The starting design is a 122-residue nanobody (VHH) against the mycothiol acetyltransferase of Planctomycetes bacterium Pla163. As modelled, it has no settled way of sitting on the target, so none of its contacts can be relied on.

Target sequence: MIRRLVPSDAEAFATLRSASLADVPDAFAASPATDRFTNTDAVRELLDPAAPAPVLGAFRGDELVGAAGLFVPHHAKMEHKAVVWGTYVMPAARGSGLGEALMRALVDAARAMPGIDWVALDVSVTAAAAHRLYERIGFSSWGLEPDGLRVAGRSIDVHHMGLRL

Starting nanobody: QVQLQESGGGLVQAGGSLRLSCAASGTFFGIFAMGWYRQAPGKERELVAGIASYGKTNYADSVKGRFTISRDNAKNTVYLQMNSLKPEDTAVYYCAVVLMPLTSLAGFEDYWGQGTQVTVSS

A model of the two together, with the target as the first chain:
Amino acid sequence: MIRRLVPSDAEAFATLRSASLADVPDAFAASPATDRFTNTDAVRELLDPAAPAPVLGAFRGDELVGAAGLFVPHHAKMEHKAVVWGTYVMPAARGSGLGEALMRALVDAARAMPGIDWVALDVSVTAAAAHRLYERIGFSSWGLEPDGLRVAGRSIDVHHMGLRL
Amino acid sequence: QVQLQESGGGLVQAGGSLRLSCAASGTFFGIFAMGWYRQAPGKERELVAGIASYGKTNYADSVKGRFTISRDNAKNTVYLQMNSLKPEDTAVYYCAVVLMPLTSLAGFEDYWGQGTQVTVSS
Repeated sequence: MIRRLVPSDAEAFATLRSASLADVPDAFAASPATDRFTNTDAVRELLDPAAPAPVLGAFRGDELVGAAGLFVPHHAKMEHKAVVWGTYVMPAARGSGLGEALMRALVDAARAMPGIDWVALDVSVTAAAAHRLYERIGFSSWGLEPDGLRVAGRSIDVHHMGLRL
Repeated sequence: QVQLQESGGGLVQAGGSLRLSCAASGTFFGIFAMGWYRQAPGKERELVAGIASYGKTNYADSVKGRFTISRDNAKNTVYLQMNSLKPEDTAVYYCAVVLMPLTSLAGFEDYWGQGTQVTVSS
């Protein structure tokens, strides 16, 4: 099941966020030691119903097993864009179609946001399954950034992708 | 990359007022939230007031009705109007900003000012 997360989900999301940063460090620039949303109180604020951009969760029963969010850049010249962030599905939940359902729901949420007509994301080249998924949904790569991440001294290239709404 | 310029602290008599300001400058994708924290000697740093980019404010119970947070988005500046100051408001006040990630792979991270002393004499 896919739904918008609410403040009562904050502990589950903080736990999932911490697990994602530890599980796939090559897929994120963020680090578990410094990321704001590994803190439950900070997540409670993120999940406020008044926030203009949602975080969606994928559930198996009552267990949060995946999440992805949107944010809108603060600059006036960029207010037409929604940016995907924090996409993760737990290993045990992969291959069940939850990742695709989550991302399709997130794109639908972006369509519902006033003034948004472009959805952007980045994906590490090491996440080839995610890249193929995003292409199936309708994202197109518009650039490959060499040396986009340095993880434990290793250089990792990054795809920049977009979807026009 | 982000620089925070704090001003407005100082010494004031009980019952008085001060206005703190903090301007964020440098290279950033956007500001998700701004706020003020304080740390009195021997105590942990505590939230005083916060303001989200979409305008929602929150306050510590100890300052509600006396302090007002506001922001000027065009200047990337947050203000804390502190009225009816009490000796227990004495602390170092820290500006904090939460920046939006530069990329979808990055996180939302806090940046902190150097702190400004507020001293309320009885």

The structures and binding effects described here may be plausible, but all are computed and none is measured. Residues are numbered sequentially along each chain, not by an antibody scheme. Each round mutates the parent sequence, meaning the best design so far, and only an improvement is carried forward.

## Round 1: F29→V/F108→N

For the F29→V/F108→N variant, predicted affinity falls relative to the parent sequence. The binder gives up two aromatic rings, one in CDR1 for a small branched side chain and one in CDR3 for a polar amide. Losing hydrophobic surface may be the cost, but neither design is placed reliably enough to tell.

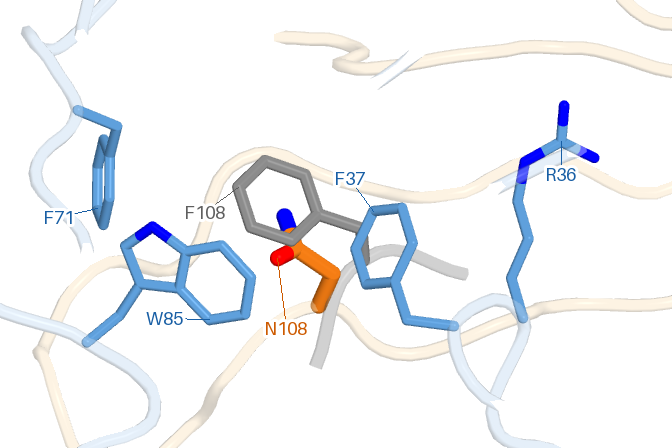
Binder F108→N near target R36, F37, F71 and W85, with the old side chain gray, the new one orange and target residues blue. These views use one predicted model apiece and draw its polar contacts as dashes; the text follows the consensus of the predictions, so the two can differ.

## Round 2: T103→E/F108→Y

With T103→E/F108→Y, the binder's modelled hold on the target loosens. CDR3 gains a negative charge at one position and a ring hydroxyl at the other. The nanobody still finds no definite position, so there are no contacts to explain the decline.

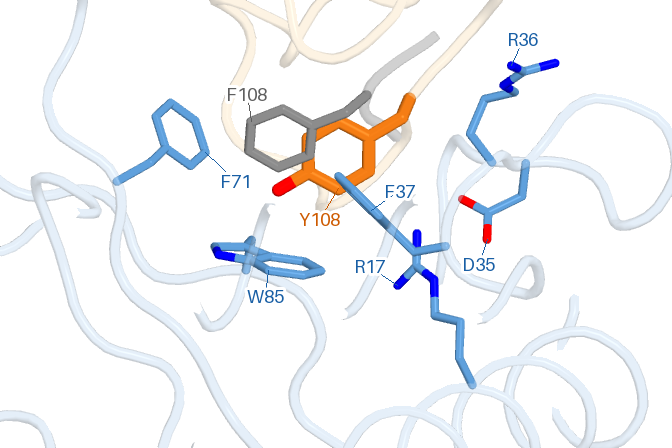
Binder F108→Y among target R17, D35, R36, F37, F71 and W85.

## Round 3: F29→Y

The short version for F29→Y: better predicted binding. The nanobody now takes a well-defined position, with Y29 in CDR1 lying against target F71, P73 and M78 and making a backbone-to-backbone hydrogen bond with target H74.

An aromatic ring suits this nonpolar patch, but phenylalanine has one too, and the contacts do not show why the added hydroxyl helps. The Y29 variant becomes the parent sequence.

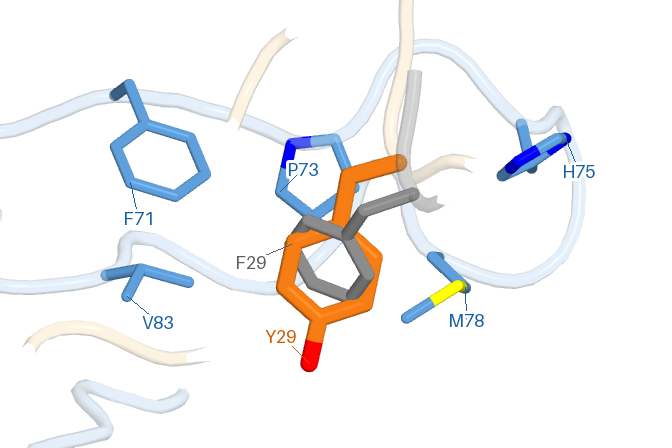
Binder F29→Y beside target F71, P73, H75, M78 and V83.

## Round 4: S104→A/L105→Y

For S104→A/L105→Y, computed affinity drops sharply. In the parent's CDR3, S104 hydrogen-bonds to both the side chain and backbone of target D122. Binder L105 nestles against target F28, D122 and V158, while its backbone pairs with that of target A29 and A30.

The variant has no dependable placement. Alanine lacks the bonding hydroxyl and tyrosine may overfill the leucine's site, so either could be responsible.

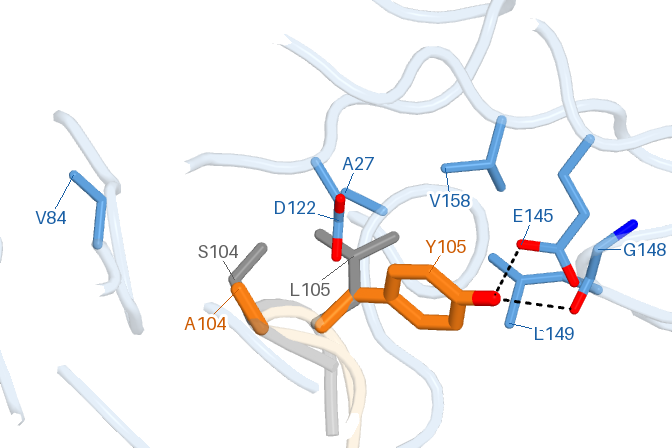
Binder S104→A/L105→Y with target A27, V84, D122, L149 and V158.

## Round 5: P101→R/G107→R

With P101→R/G107→R, the predicted grip is much looser. In the parent, CDR3 residue P101 rests on target F71, and G107 grazes target R17, A30 and D35. With two arginines, the binding geometry becomes uncertain. Long cationic chains plausibly fit poorly here, especially near target R17, and the loop may also need proline's rigidity or glycine's freedom.

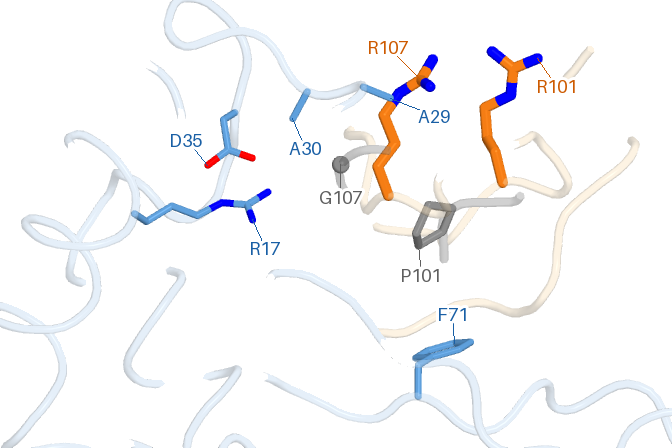
Binder P101→R/G107→R with target R17, A29, A30, D35 and F71.

## Round 6: Y29→L

In short, Y29→L is expected to bind far worse. The tyrosine's fit against target F71, P73 and M78 gives way to a complex with no clear arrangement. This single mutation suggests that hydrophobicity alone is not enough at binder position 29, since neither leucine nor the original phenylalanine matches tyrosine.

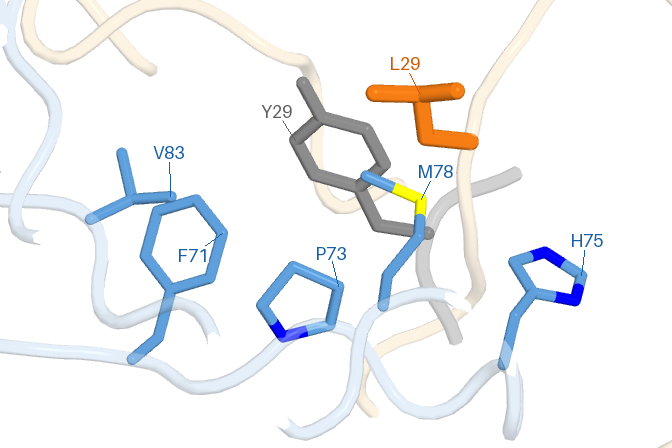
Binder Y29→L beside target F71, P73, H75, M78 and V83.

## Round 7: L105→I/G107→A

For the L105→I/G107→A variant, modelled affinity falls steeply. Both CDR3 mutations look conservative, yet the nanobody no longer docks convincingly. Isoleucine branches next to the backbone, which could disturb L105's fit against target F28 and V158 or its bonds to target A29 and A30. Alanine adds a methyl where glycine skims the target. The two effects cannot be separated.

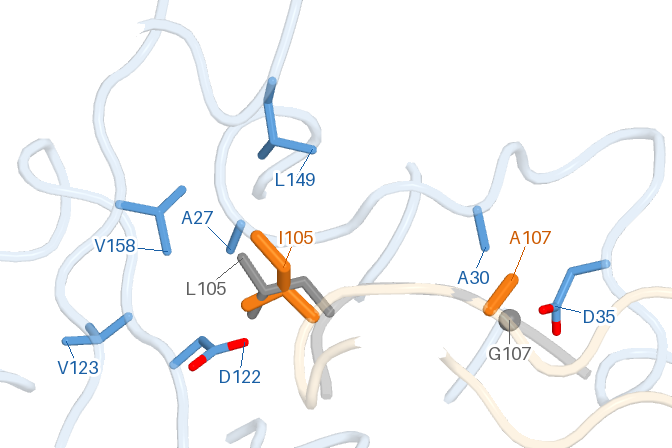
Binder L105→I/G107→A with target A27, A30, D35, D122, L149 and V158.

## Round 8: F32→N/D110→W

With F32→N/D110→W, the computed hold weakens greatly. In the parent, F32 of CDR1 lies against target F37 and L46, and D110 of CDR3 forms a salt bridge with target R36. Asparagine is a poor partner for those nonpolar residues, and tryptophan cannot supply the charge. Either mismatch could explain why the variant lacks a settled position.

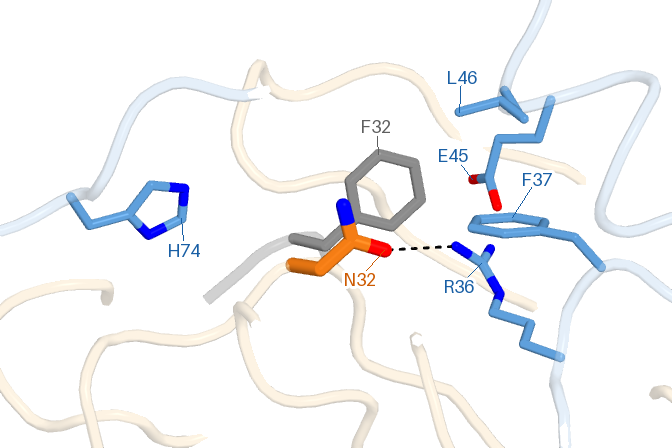
Binder F32→N near target R36, F37, E45, L46 and H74.

## Round 9: A106→M/F108→Q

The prediction for A106→M/F108→Q: much worse binding. The parent's F108 sits among the aromatic target residues F37, F71 and W85 and bonds backbone to backbone with target R36. Binder A106 only brushes target R17, A29 and A30. No trustworthy interface remains, perhaps because glutamine cannot replace the ring or because methionine needs too much room.

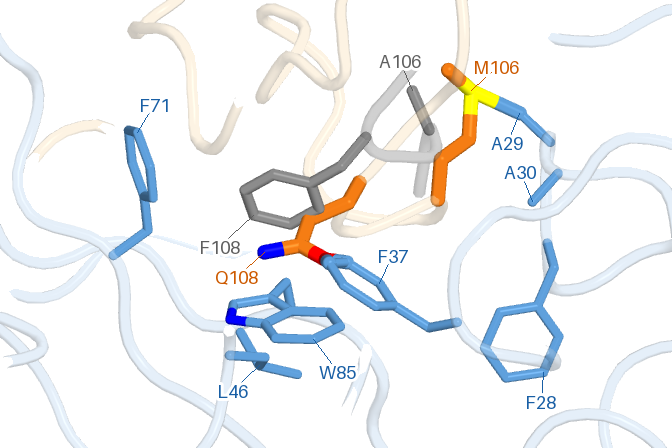
Binder A106→M/F108→Q with target A29, A30, F37, F71 and W85.

## Round 10: S53→G/Y54→R

For S53→G/Y54→R, predicted affinity lies far below that of the parent sequence. In the parent's CDR2, Y54 covers a target loop at D48, A50, A51 and P52, while S53 hardly reaches target H74. Arginine could in principle pair with D48, but the variant cannot be placed with confidence. The flat ring may suit this loop better, or glycine may slacken CDR2.

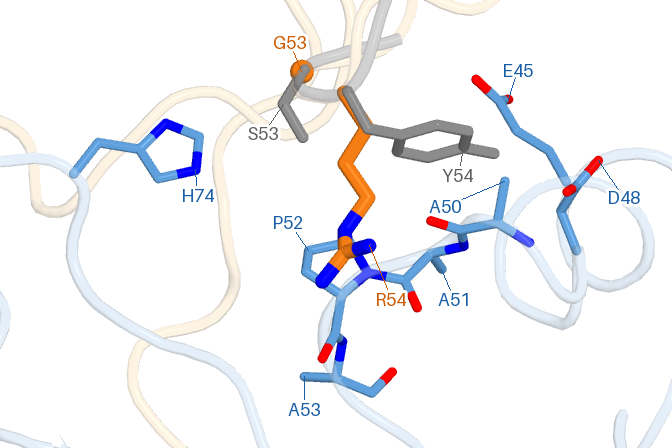
Binder S53→G/Y54→R, overlaid on the parent's pose, with target D48, A50, A51, P52 and H74.

## Round 11: L105→I/G107→D

With L105→I/G107→D, the modelled hold loosens markedly. Isoleucine again replaces the leucine that meets target F28, D122 and V158, and binder position 107 now brings an acid near target D35. The docking becomes indefinite. Charge repulsion is possible, but round 7 also fares badly with neutral alanine, so the shared isoleucine or the loss of glycine could be enough.

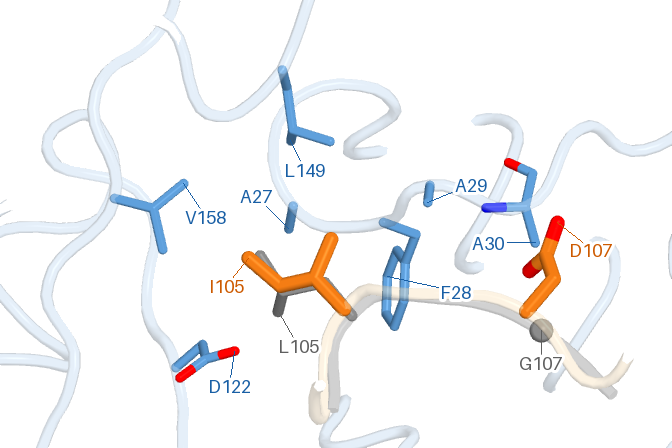
Binder L105→I/G107→D with target F28, A29, A30, D122 and V158.

## Round 12: G30→Y/S104→V

The short version for G30→Y/S104→V: far weaker binding is expected. The parent's G30, in CDR1, makes only glancing contact with target H74 and H75, where a tyrosine might crowd the interface. Valine removes the S104 hydroxyl and puts a nonpolar branch at the position facing target D122. The variant has no reliable geometry to show which matters more.

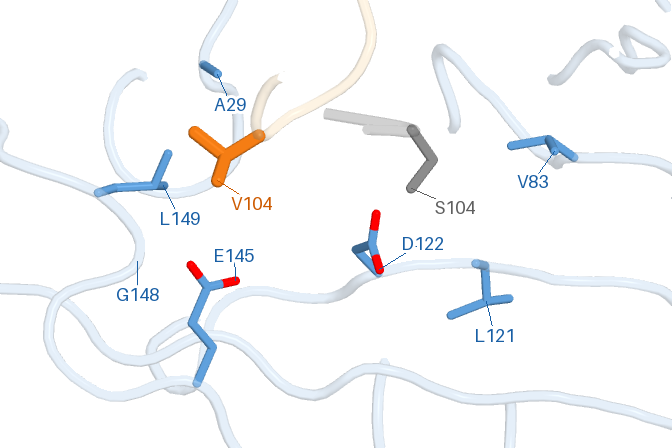
Binder S104→V, overlaid on the parent's pose, with target A29, V83, L121, D122 and L149.

## Round 13: Y29→F/M100→R

For the Y29→F/M100→R variant, computed affinity falls a long way. Binder position 29 reverts to phenylalanine, and the placement is again unresolved, as it is in the starting design. In CDR3, arginine replaces a methionine that leans on target F71 and H74. A charge may be unwelcome there, but the reversion alone could account for the uncertain placement.

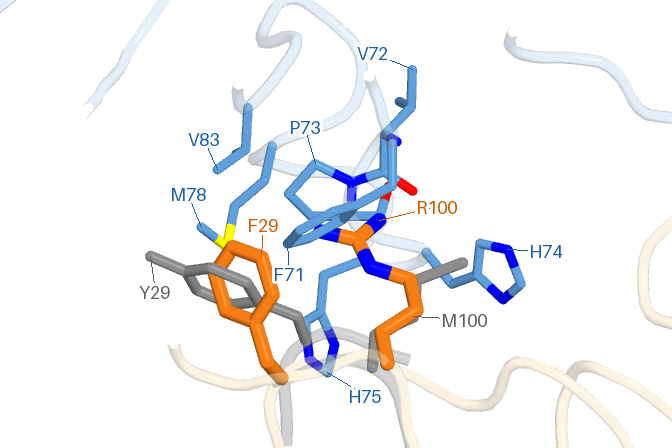
Binder Y29→F/M100→R, overlaid on the parent's pose, with target F71, P73, H74 and M78.

## Round 14: Y54→D/L105→V

With Y54→D/L105→V, the predicted hold slackens severely. Aspartate removes the binder's ring from the target loop around P52 and may repel target D48. Valine is shorter than leucine and may not span the site between target F28 and V158. No clear binding mode survives, and neither mutation is tested alone.

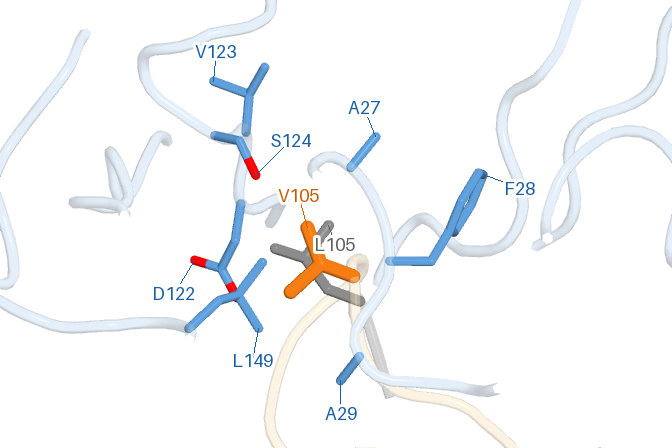
Binder L105→V among target A27, F28, A29, D122 and L149.

## Round 15: F28→L/F108→I

In brief, F28→L/F108→I is predicted to bind much worse. The binder's F28, in CDR1, bonds to target H75 through its backbone, which leucine could in principle also do. Binder F108 uses its ring against target F37, F71 and W85. That makes F108→I the likelier cause, though only by inference, as the variant's position is undetermined.

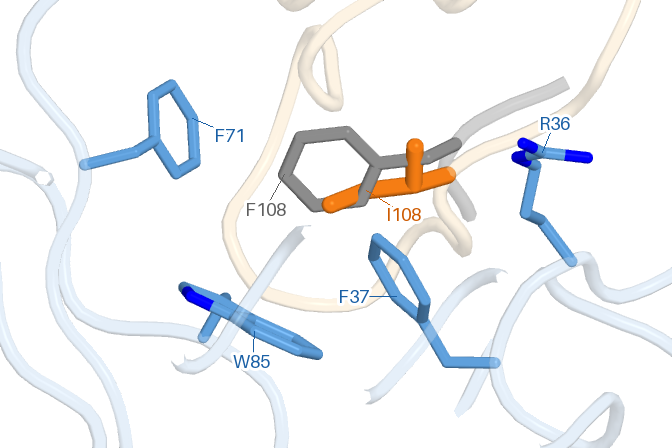
Binder F108→I beside target R36, F37, F71 and W85.

## Round 16: T103→S/A106→G

For T103→S/A106→G, predicted affinity rises substantially. Each mutation trims a methyl from CDR3. Where A106 only brushes target R17, A29 and A30, G106 makes a backbone hydrogen bond to R17. S103, like the threonine before it, scarcely meets target D122. Elsewhere, binder S104 gains packing against target L121, and binder I31 loses a backbone bond to target H74.

The slimmer loop may seat more closely, although neither mutation can take sole credit. Both enter the parent sequence.

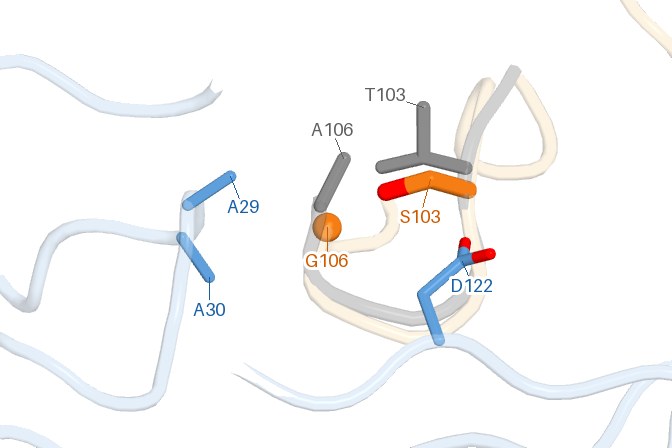
Binder T103→S/A106→G with target A29, A30 and D122.

## Round 17: G106→P

With G106→P, the modelled hold becomes far weaker. The complex stays well defined, and P106 keeps the backbone bond to target R17 while adding contact with target A29. Binder Y29 and M100 reach target V83, and binder I31 regains its bond to target H74.

However, binder F32, M100 and P101 lose their packing against target F37, H74 and F71, respectively. The rigid proline probably shifts the fit in a way that costs more across the interface than it gains. G106 stays.

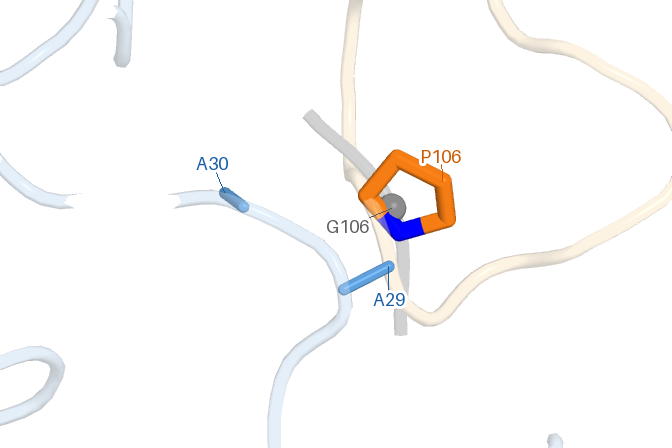
Binder G106→P beside target A29 and A30.

## Round 18: M100→L/L102→D

The short version for M100→L/L102→D: better computed binding. In CDR3, L100 keeps methionine's contacts with target F71 and H74, while position 102 has no steady partner as either leucine or aspartate. Binder S104 gains a hydrogen bond to the backbone of target V84 and packing against target D122, and binder F108 loses contact with target F71.

The gain may come from a small adjustment of the loop, or from making an apparently unused hydrophobic position polar. Both mutations are kept.

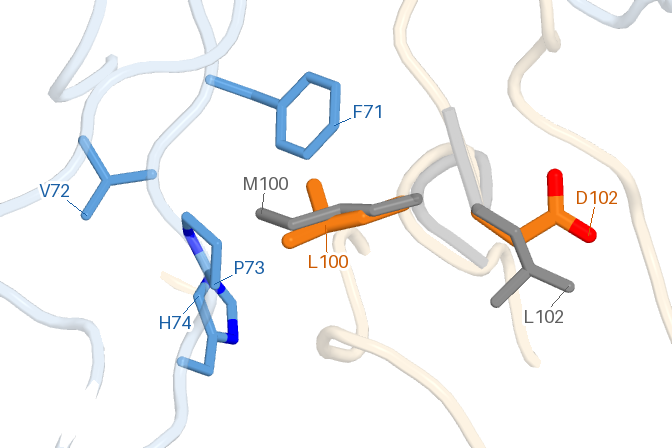
Binder M100→L/L102→D with target F71, V72, P73 and H74.

## The resulting design and what the target favors

The best design carries F29→Y/M100→L/L102→D/T103→S/A106→G. It is predicted to bind far better than the start, through a confidently modelled interface.

Final nanobody: QVQLQESGGGLVQAGGSLRLSCAASGTFYGIFAMGWYRQAPGKERELVAGIASYGKTNYADSVKGRFTISRDNAKNTVYLQMNSLKPEDTAVYYCAVVLLPDSSLGGFEDYWGQGTQVTVSS

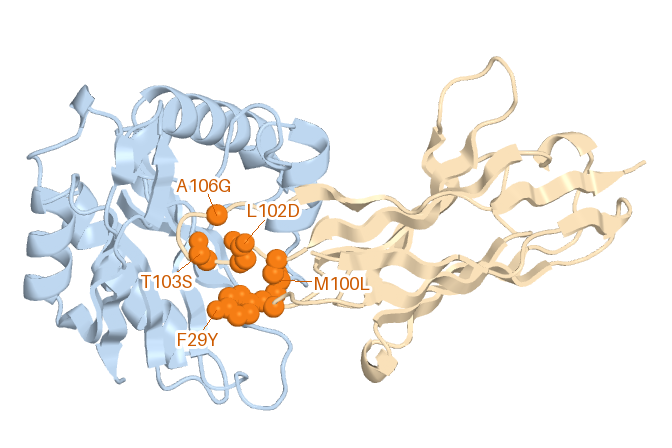
The whole final complex, with the target pale blue, the binder pale orange and side chains that differ from the start as orange spheres.

The predictions favor aromatic and nonpolar side chains on the target's hydrophobic patches. The clearest case is tyrosine at binder position 29, against target F71, P73 and M78, where phenylalanine and leucine both do worse. Binder L100 and P101 also cover target F71. Binder F32 meets target F37, E45 and L46, binder F108 meets target F37 and W85, and binder Y54 lies along the target loop from D48 to P52.

Through the middle of CDR3, they favor compact residues around one leucine: serine at 103, serine at 104 to bond with target V84 and D122, leucine at 105 against target F28 and V158, and glycines at 106 and 107. Charge appears to suit positions with a partner, as with binder D110 and target R36 or binder K56 and target D48, or with no steady contact, as at binder D102.

The predictions argue against proline at binder position 106. They also disfavor variants that remove the rings at 32, 54 or 108, put β-branched residues at 104 or 105, add a side chain at 107, or place arginine at 54, 100 or 101. Those warnings come from paired mutations, so they are less certain for any one position than the single-mutation results at 29 and 106.